# Binding beside a strand tyrosine on a Thermoprotei PLAT domain-containing protein

A tyrosine on a beta strand is the landmark of this site on a PLAT domain-containing protein from Thermoprotei. The surrounding surface includes a second tyrosine, several aspartates and the end of the chain.

Target sequence: MVRMPQTMITEKLVGRSIYIELVDGEIVEGILDHVSNYELGVRRRDEALIIFRHAIRSVRVRENEVAGIVKDCCEDQHILDGSYAGYDVTVRFIGGKELSGKLLSVSRYEVAVASGGYAYVANKGSISYIKLIG

Starting minibinder, 74 residues: SDAERTRAATARKVRHFREYVARHGEAAFADLTDEERRLIASVEAKMRQGGVPELSIKEFKLLRRFHKAWEAEQ

Co-folded model of the target and the binder:
């Protein structure tokens, strides 16, 4: 049984414009599209981002959207899972480095990406977000 | 660019979705949940706007299921 964490950024905000500052200072703006216990899904123009909550410094929302709100989240434990195996992705690491390739697998703590004849097993804790290419 | 690659991949999935639905009719949707049916309606509305639709993450995932079903019939 997975325990649901409490959060202020819940499914009630899906559909809203969202402004996210990452721990490395990068700014992500877009539409909040999906929320899970550990990730935010953000759409911006032609890009779909799965942003790990651990990489977020802050999220800017309207005051009335969070006043008095602390809720058990979420219907989904994860947005990113093994069902995305075979997708082309770009992994954006904390600090700005990128790895583009084919998603191989997703474990509790790791993401494996095939690129340049190698499999890279990346720790989720080192990743800001993953762009889903398709 | 990543945006261009995403657009191309989306266009392929939309094309395969259309082919799959044309082949199977309403049976293509038989096992969808209410949420999944709403997502399909949203995708179809976006497809009617012309060009390559800008899909949500949930829509993107759902179209992959149809793409895989289409591939299995090739």
């Amino acid at each position: 049984m997975v325990r649901m964490p409490q959060t202020m950024i819940t499914e009630k905000l899906v559909g809203r414009s969202i402004y996210i500052e990452l721990v490395d200072g990068e700014i992500v703006e877009g539409i909040l599209d999906h929320v899970s216990n550990y990730e935010l899904g953000v759409r911006r123009r032609d890009e779909a981002l799965i942003i790990f909550r651990h990489a977020i410094r802050s999220v800017r929302v309207r005051e009335n959207e969070v006043a008095g709100i602390v809720k058990d989240c979420c219907e989904d434990q994860h947005i990113l899972d093994g069902s995305y195996a075979g997708y082309d992705v770009t992994v954006r690491f904390i600090g700005g480095k990128e790895l583009s390739g084919k998603l191989l697998s997703v474990s509790r703590y790791e993401v494996a990406v095939a690129s340049g004849g190698y499999a890279y097993v990346a720790n989720k804790g080192s990743i800001s977000y993953i762009k889903l290419i398709g | 660019s990543d945006a261009e690659r995403t657009r191309a991949a989306t266009a392929r999935k939309v094309r395969h979705f259309r082919e799959y639905v044309a082949r199977h009719g309403e049976a293509a949707f038989a096992d969808l949940t209410d949420e999944e049916r709403r997502l399909i309606a949203s995708v179809e509305a976006k497809m009617r706007q012309g060009g390559v639709p800008e899909l949500s993450i949930k829509e993107f995932k759902l179209l992959r299921r149809f793409h895989k079903a289409w591939e299995a019939e090739q």

All structures here are computed, and every statement about binding is a prediction drawn from a modeled interface, not a measurement.

The landmark is target Tyr87, and its companion is Tyr84. The binder lays helix 4 across both, while helix 1 meets the target's C-terminal residues, Lys131 to Gly134. Each candidate is made from the parent sequence, meaning the best design so far, and is compared with it.

## The start of helix 4 and the loop before it

The first candidate changes binder Asp2 to Gln and Ile57 to Asn. Asp2 forms a salt bridge with target Lys131 and a hydrogen bond with Thr90, while Ile57 rests against target Asp33 and Gly41, its backbone hydrogen bonding to Asp33. The pair is predicted to be very harmful, and no reliable pose emerges. Losing a charge pair and putting an amide in a packing position could each contribute.

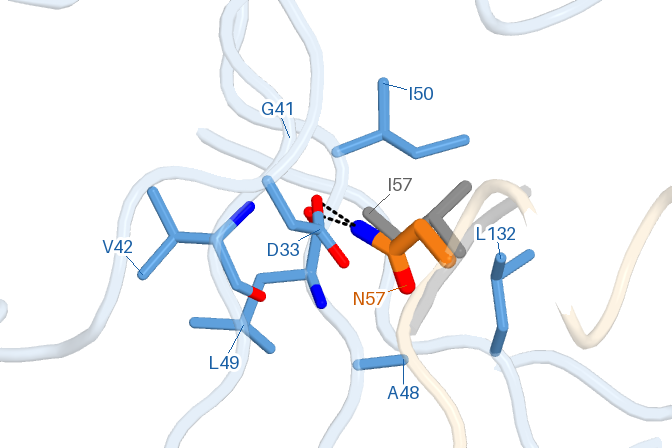
Binder Ile57 to Asn near target Asp33, Gly41 and Ala48, with the old side chain gray, the new one orange and target residues blue. These views use one predicted model apiece and draw its polar contacts as dashes; the discussion ignores those that don't recur across predictions.

Next, binder Ser56 to Tyr accompanies Ile57 to Arg. The loop serine only grazes target Asp33 and Arg43, beside the isoleucine's seat. These mutations are predicted to diminish binding greatly. The binder cannot be placed with confidence, so crowding by two large side chains is only a guess.

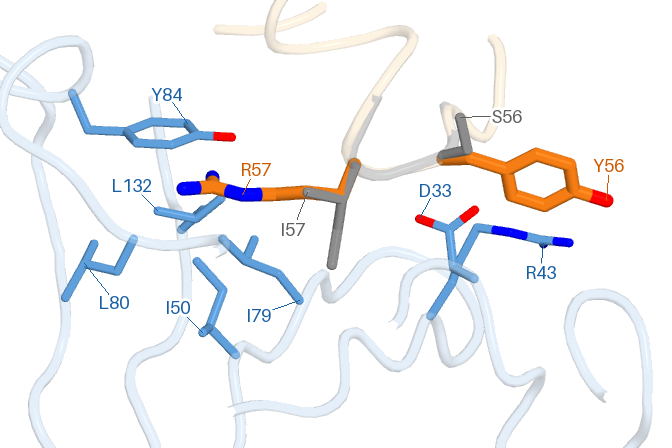
Binder Ile57 to Arg and Ser56 to Tyr, laid onto the parent's pose near target Asp33, Arg43 and Tyr84.

Binder Leu55 to Glu is paired with Phe60 to Tyr. Leu55 brushes target Arg43, and Phe60 lies against target Tyr87, Leu132 and Gly134. The combination is predicted to be strongly harmful, leaving the pose uncertain. The added hydroxyl may fit poorly, or the glutamate may unsettle the binder's loop.

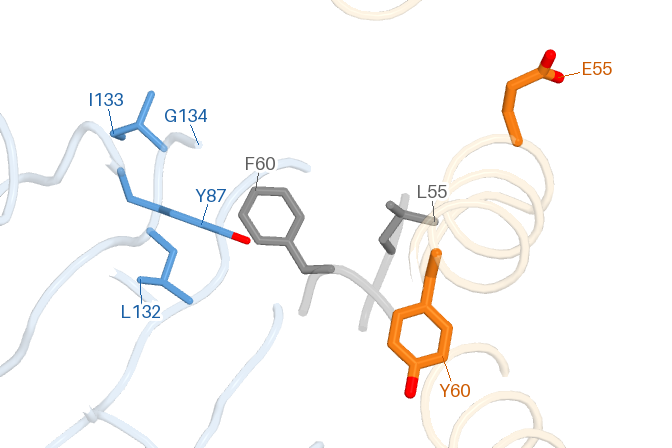
Binder Phe60 to Tyr and Leu55 to Glu, laid onto the parent's pose with target Tyr87 and Leu132.

Three binder mutations follow: Asp2 to Ala, Thr6 to Phe and Ile57 to Gln. Asp2 pairs with target Lys131, Thr6 lightly meets target Asp46, Leu132 and Ile133, and Ile57 covers target Gly41. Together they are predicted to diminish binding severely. There is no dependable pose to inspect, but the same salt bridge and hydrophobic side chain are removed as in the first candidate.

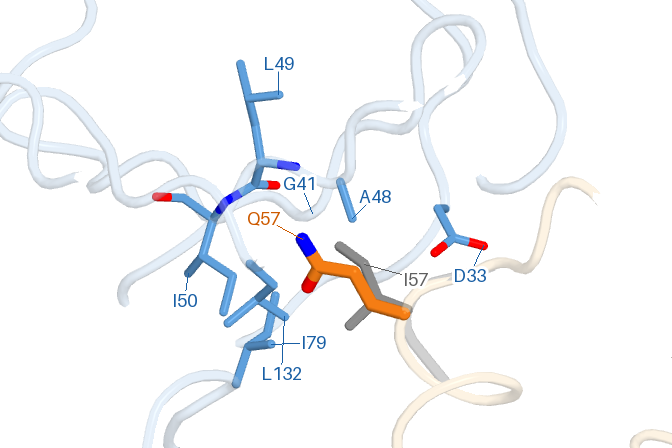
Binder Ile57 to Gln, laid onto the parent's pose among target Asp33, Gly41 and Ile50.

Binder Glu54 to Lys comes with Phe60 to Gln. The glutamate touches target Arg45 and sits near the like charge of Asp46, while the phenylalanine leans on target Tyr87. This pair is predicted to be helpful, and both mutations enter the parent sequence. Lys54 makes a salt bridge with target Asp46, whereas Gln60 only skims target Ala48, Tyr87 and Leu132. Turning repulsion into attraction is a plausible benefit, although neither mutation is tested alone.

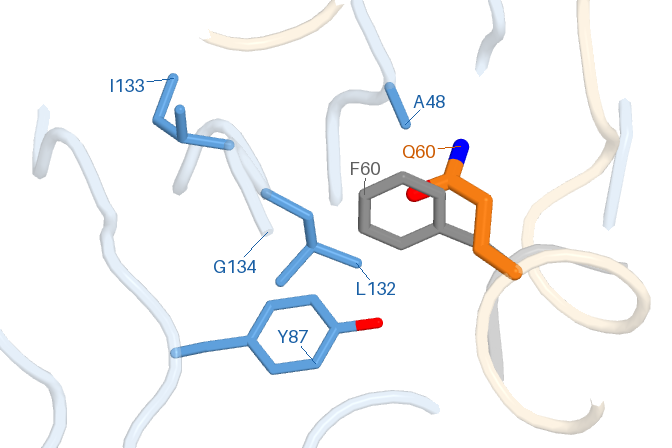
Binder Phe60 to Gln beside target Ala48, Tyr87 and Leu132.

On that background, the binder takes Ile57 to Glu and Gln60 to Met. Ile57 now sits against target Gly41 and Ala48, and Gln60 has only its glancing contacts. The changes are predicted to be very harmful, with no trustworthy pose. A carboxylate would probably be ill at ease among small nonpolar residues and next to target Asp33.

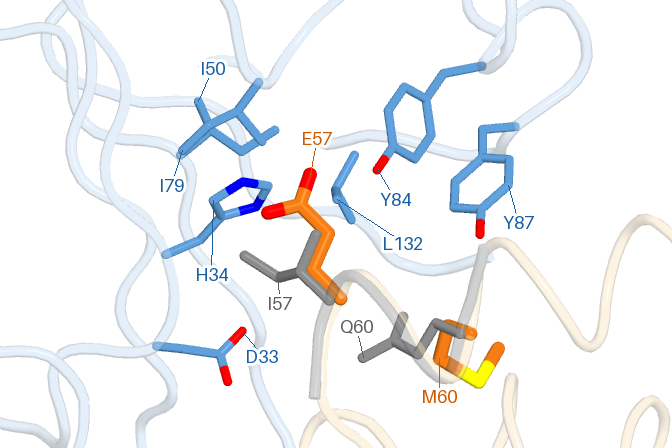
Binder Ile57 to Glu and Gln60 to Met, laid onto the parent's pose near target Asp33, Ile50 and Tyr87.

## The two tyrosines and the target's C-terminus

The next candidate combines binder Arg5 to Pro, Lys61 to Gly and Arg64 to Gln. Arg5 rests on target Ile133. Lys61 pairs with target Asp81, hydrogen bonds to Ser83 and lies along Tyr84, while Arg64 contacts target Tyr87 and the Ala85 backbone. The set is predicted to boost binding greatly and becomes the parent sequence.

Gln64 keeps the hydrogen bond to the target Ala85 backbone and meets both tyrosines, while Pro5 and Gly61 make little contact. In helix 1, binder Thr6 gains a hydrogen bond to the target Ile133 backbone, Ala3 reaches target Asp46, and Asp2 loses both its bond to target Thr90 and its unfavorable closeness to Glu98. Broader tyrosine contact and a reseated helix may outweigh the lost salt bridge.

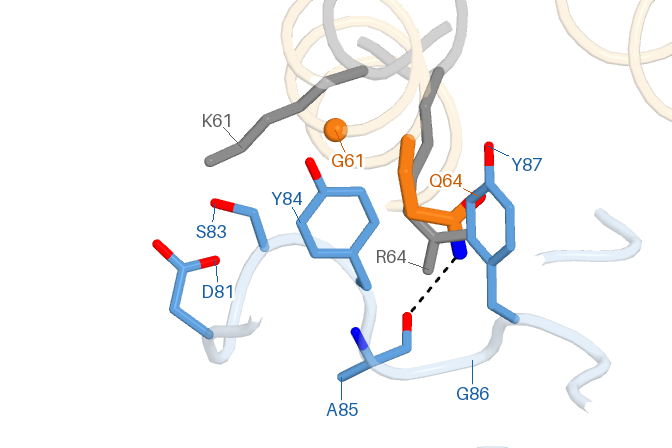
Binder Arg64 to Gln and Lys61 to Gly with target Asp81, Tyr84, Ala85 and Tyr87.

Binder Thr6 to Ile and Gln64 to Leu replace the side chains that hydrogen bond to the target backbone at Ile133 and Ala85, respectively. They are predicted to diminish binding sharply, and the pose is unresolved. Neither replacement side chain can make such a bond, which may be part of the cost.

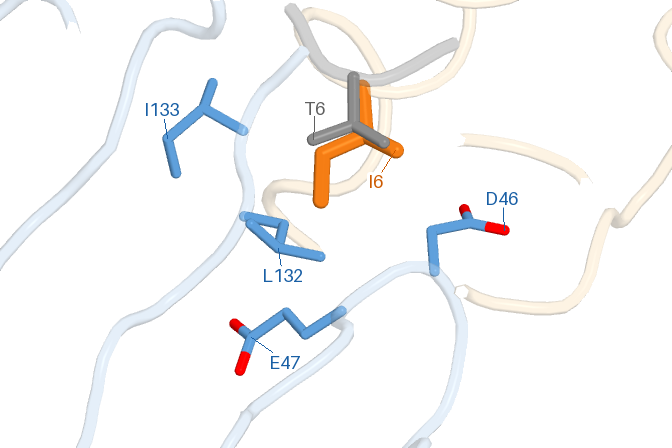
Binder Thr6 to Ile, laid onto the parent's pose near target Asp46 and Ile133.

Another candidate carries binder Arg7 to His, Ile57 to Val and Gln60 to Lys. In this parent, Arg7 forms a salt bridge with target Asp46, Ile57 nestles among target residues including Ala48, Ile50 and Tyr84, and Gln60 hydrogen bonds to target Tyr87. The trio is predicted to be highly harmful and gives no credible pose. Valine may underfill the isoleucine's seat, but either other mutation could be responsible.

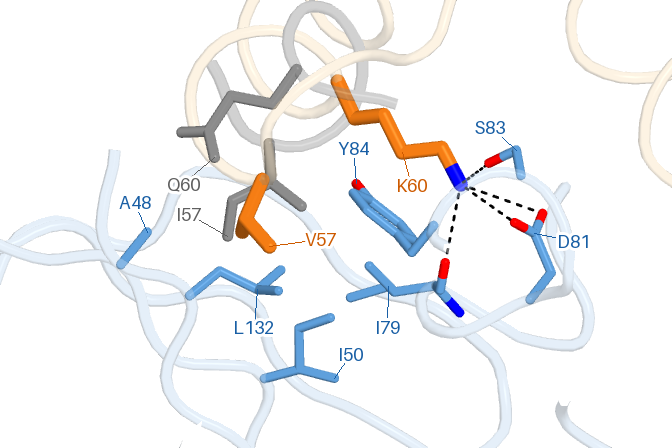
Binder Ile57 to Val and Gln60 to Lys near target Ala48, Ile50 and Tyr84.

Binder Ala3 to Tyr is tried with Gln64 to Met. Ala3 touches target Asp46, and Gln64 spans both target tyrosines. This pairing is predicted to diminish binding greatly. Tyr3 lies against target Arg45, and Met64 contacts target Gly86 and Tyr87 but gives up Tyr84 and the Ala85 hydrogen bond. That narrower hold may explain some of the loss.

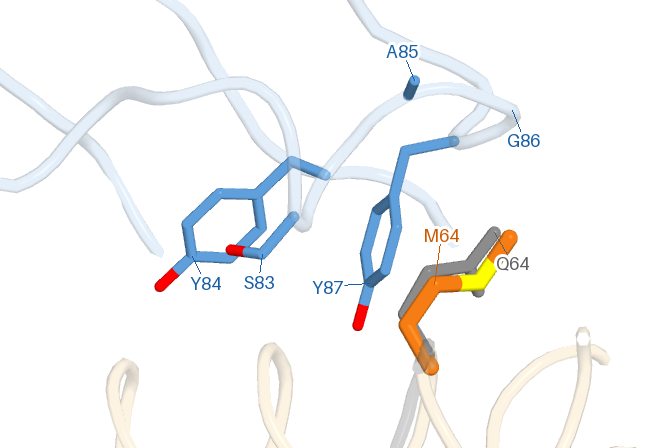
Binder Gln64 to Met beside target Tyr84, Ala85, Gly86 and Tyr87.

Then come binder Thr6 to Ser, Lys13 to Gly and Gly61 to Tyr. Thr6 and Lys13 hydrogen bond to the target backbone at Ile133 and Gly134, while Gly61 scarcely reaches target Ser83 and Tyr84. The result is predicted to be very harmful, without a settled pose. Glycine could weaken helix 1, and the tyrosine could crowd the surface facing helix 4.

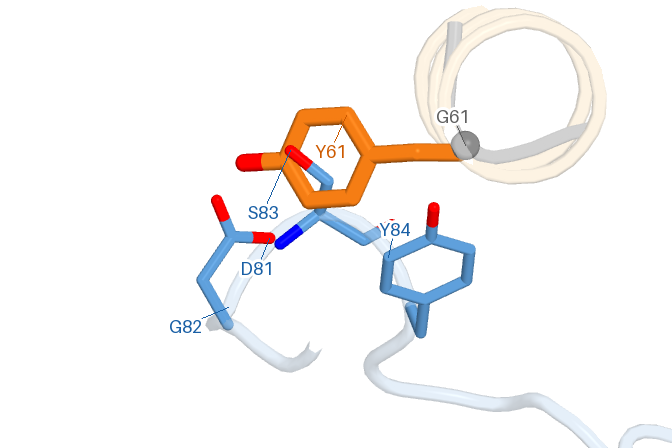
Binder Gly61 to Tyr, laid onto the parent's pose near target Asp81, Ser83 and Tyr84.

Binder Asp2 to Glu, Ser56 to Gln and Gln64 to Arg alter, respectively, the partner of target Lys131, a faint contact with target Asp33 and Arg43, and the residue spanning the tyrosines. They are predicted to diminish binding steeply, and no pose is convincing. Arg64 is accommodated in earlier parents, so the contacts offer no clear explanation.

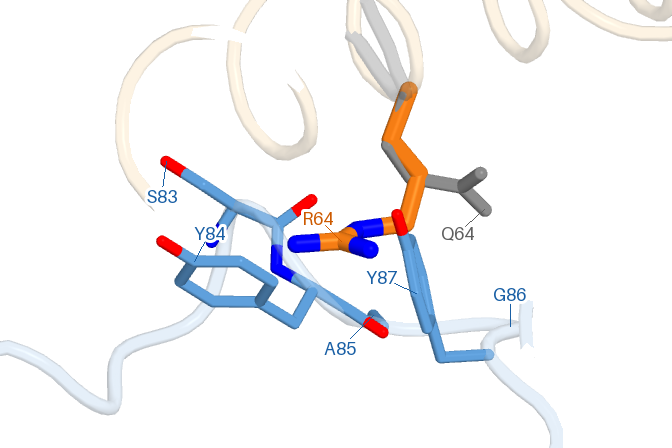
Binder Gln64 to Arg, laid onto the parent's pose with target Tyr84, Ala85 and Tyr87.

The following candidate changes binder Lys54 to Glu, Gly61 to Lys and Gln64 to Phe. Lys54 pairs with target Asp46, Gly61 hardly meets the target, and Gln64 holds the tyrosines and the target Ala85 backbone. These mutations are predicted to boost binding, and all three pass into the parent sequence.

Phe64 spreads over target Tyr84, Ala85, Gly86 and Tyr87, and Lys61 recovers its salt bridge to target Asp81 and its contact with Tyr84. An aromatic ring plausibly suits this patch of rings and small residues better than leucine or methionine does. The gains seem to outweigh returning Glu54 to the vicinity of target Asp46 and losing binder Thr6's hold on target Ile133.

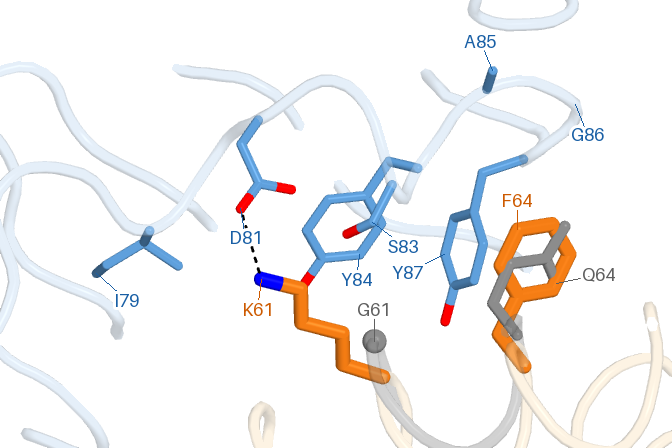
Binder Gln64 to Phe and Gly61 to Lys with target Asp81, Tyr84, Gly86 and Tyr87.

## Helix 1 and the charged rim

Binder Asp2 to Ile, Ala3 to Thr and Lys68 to Glu come together. Asp2 pairs with target Lys131, Ala3 grazes target Asp46, and Lys68 hydrogen bonds to the target Ser83 backbone. The set is predicted to be strongly harmful. Ile2 now touches target Glu47, Thr3 stays marginal, and Glu68 only brushes target Ala85. Losing polar attachments on both helices is the likely cost.

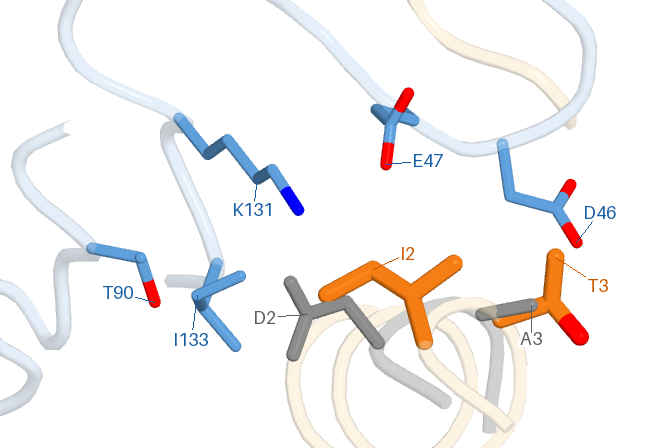
Binder Asp2 to Ile and Ala3 to Thr near target Asp46, Glu47 and Lys131.

Binder Pro5 to Arg joins Lys13 to Leu and Glu71 to Leu. Pro5 lightly meets target Ile133, Lys13 skims target Tyr87 and Gly134, and Glu71 has no consistent partner. This candidate is predicted to diminish binding. Arg5 settles against target Ile133, while the leucines add little. Binder Asp2 regains its bond to target Thr90 but again approaches Glu98, a repulsion that may contribute.

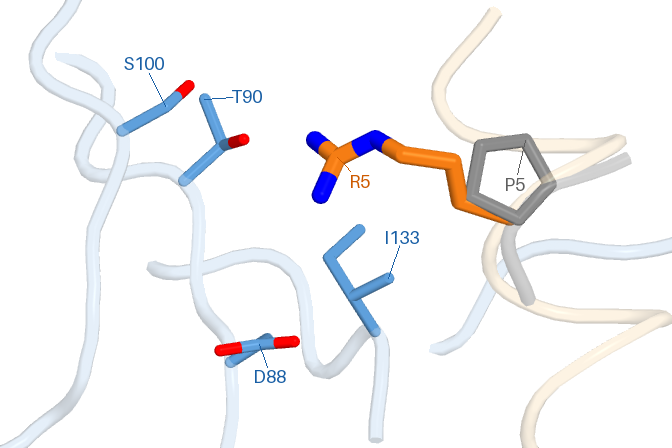
Binder Pro5 to Arg near target Thr90 and Ile133.

Binder Glu54 to Asn and Gln60 to Ile replace the acid near target Asp46 and a slight contact with target Tyr87. The pair is predicted to be harmless, leaving binding about the same, and the parent sequence stays. Asn54 hydrogen bonds to target Arg43, Ile60 rests on target Tyr87, and binder Asp2 bonds to target Thr90. These added contacts do not explain the absence of a gain.

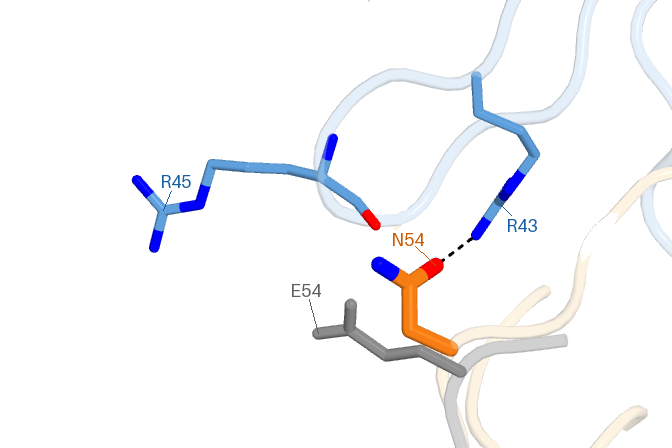
Binder Glu54 to Asn beside target Arg43 and Arg45.

Binder Ala3 to Tyr is combined with Lys61 to Tyr. Ala3 sits loosely by target Asp46, and Lys61 engages target Asp81 and Tyr84. The two are predicted to be harmful. The binder adopts a different pose, with Tyr3 on target Ile31 and Tyr61 against target Tyr87 and Leu132, hydrogen bonding to the Asp88 backbone. The rings may fit the previous arrangement poorly, and their new contacts apparently fail to repay what is lost.

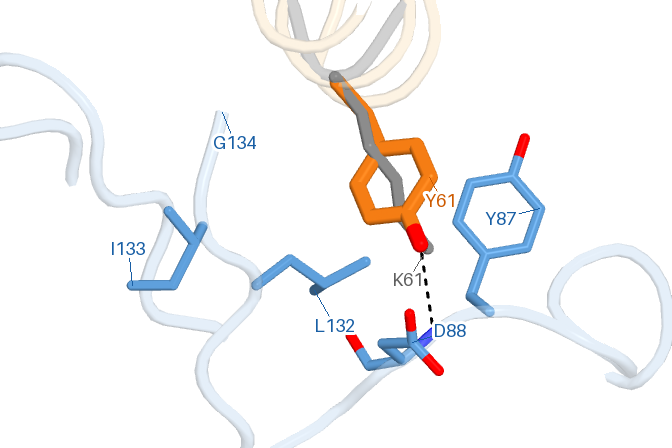
Binder Lys61 to Tyr near target Tyr87, Asp88 and Leu132, with the old binder laid onto the new pose.

## The interface as a whole

The best design is the candidate that introduces Phe64: SDAEPTRAATARKVRHFREYVARHGEAAFADLTDEERRLIASVEAKMRQGGVPELSIKEQKLLFRFHKAWEAEQ

It differs from the start by Arg5 to Pro, Phe60 to Gln and Arg64 to Phe, which together are predicted to boost binding greatly.

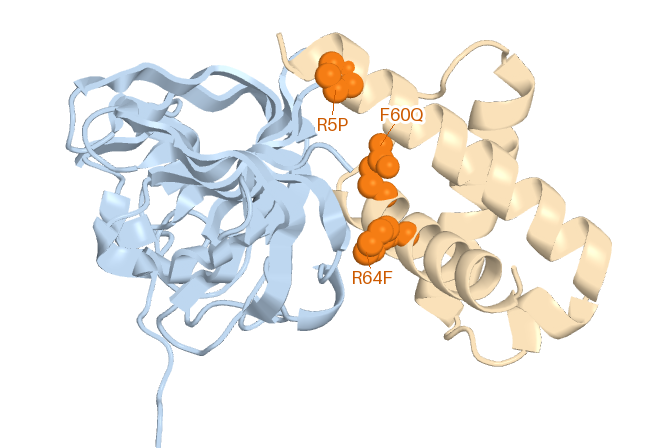
The final complex, with the target pale blue, the binder pale orange and the side chains that differ from the start as orange spheres.

The predictions favor an interface carried by binder helix 4: isoleucine at 57 against target Asp33, Gly41 and Ala48, lysine at 61 reaching target Asp81 and Tyr84, and phenylalanine at 64 across both tyrosines. Binder Lys58 rests on target His34, and Lys68 bonds to the target Ser83 backbone. On helix 1, they favor complementary charges, with Asp2 facing target Lys131 and Arg7 facing target Asp46, alongside a small residue at 3 and threonine at 6. Binder position 54 accepts varied polar side chains, and position 60 needs no aromatic ring.

Because the mutations always come in groups, these preferences remain inferences. With that caution, the predictions argue against polar, charged or smaller residues at binder position 57, tyrosine at 3 or 61, leucine or methionine at 64, and replacing Asp2 or Thr6.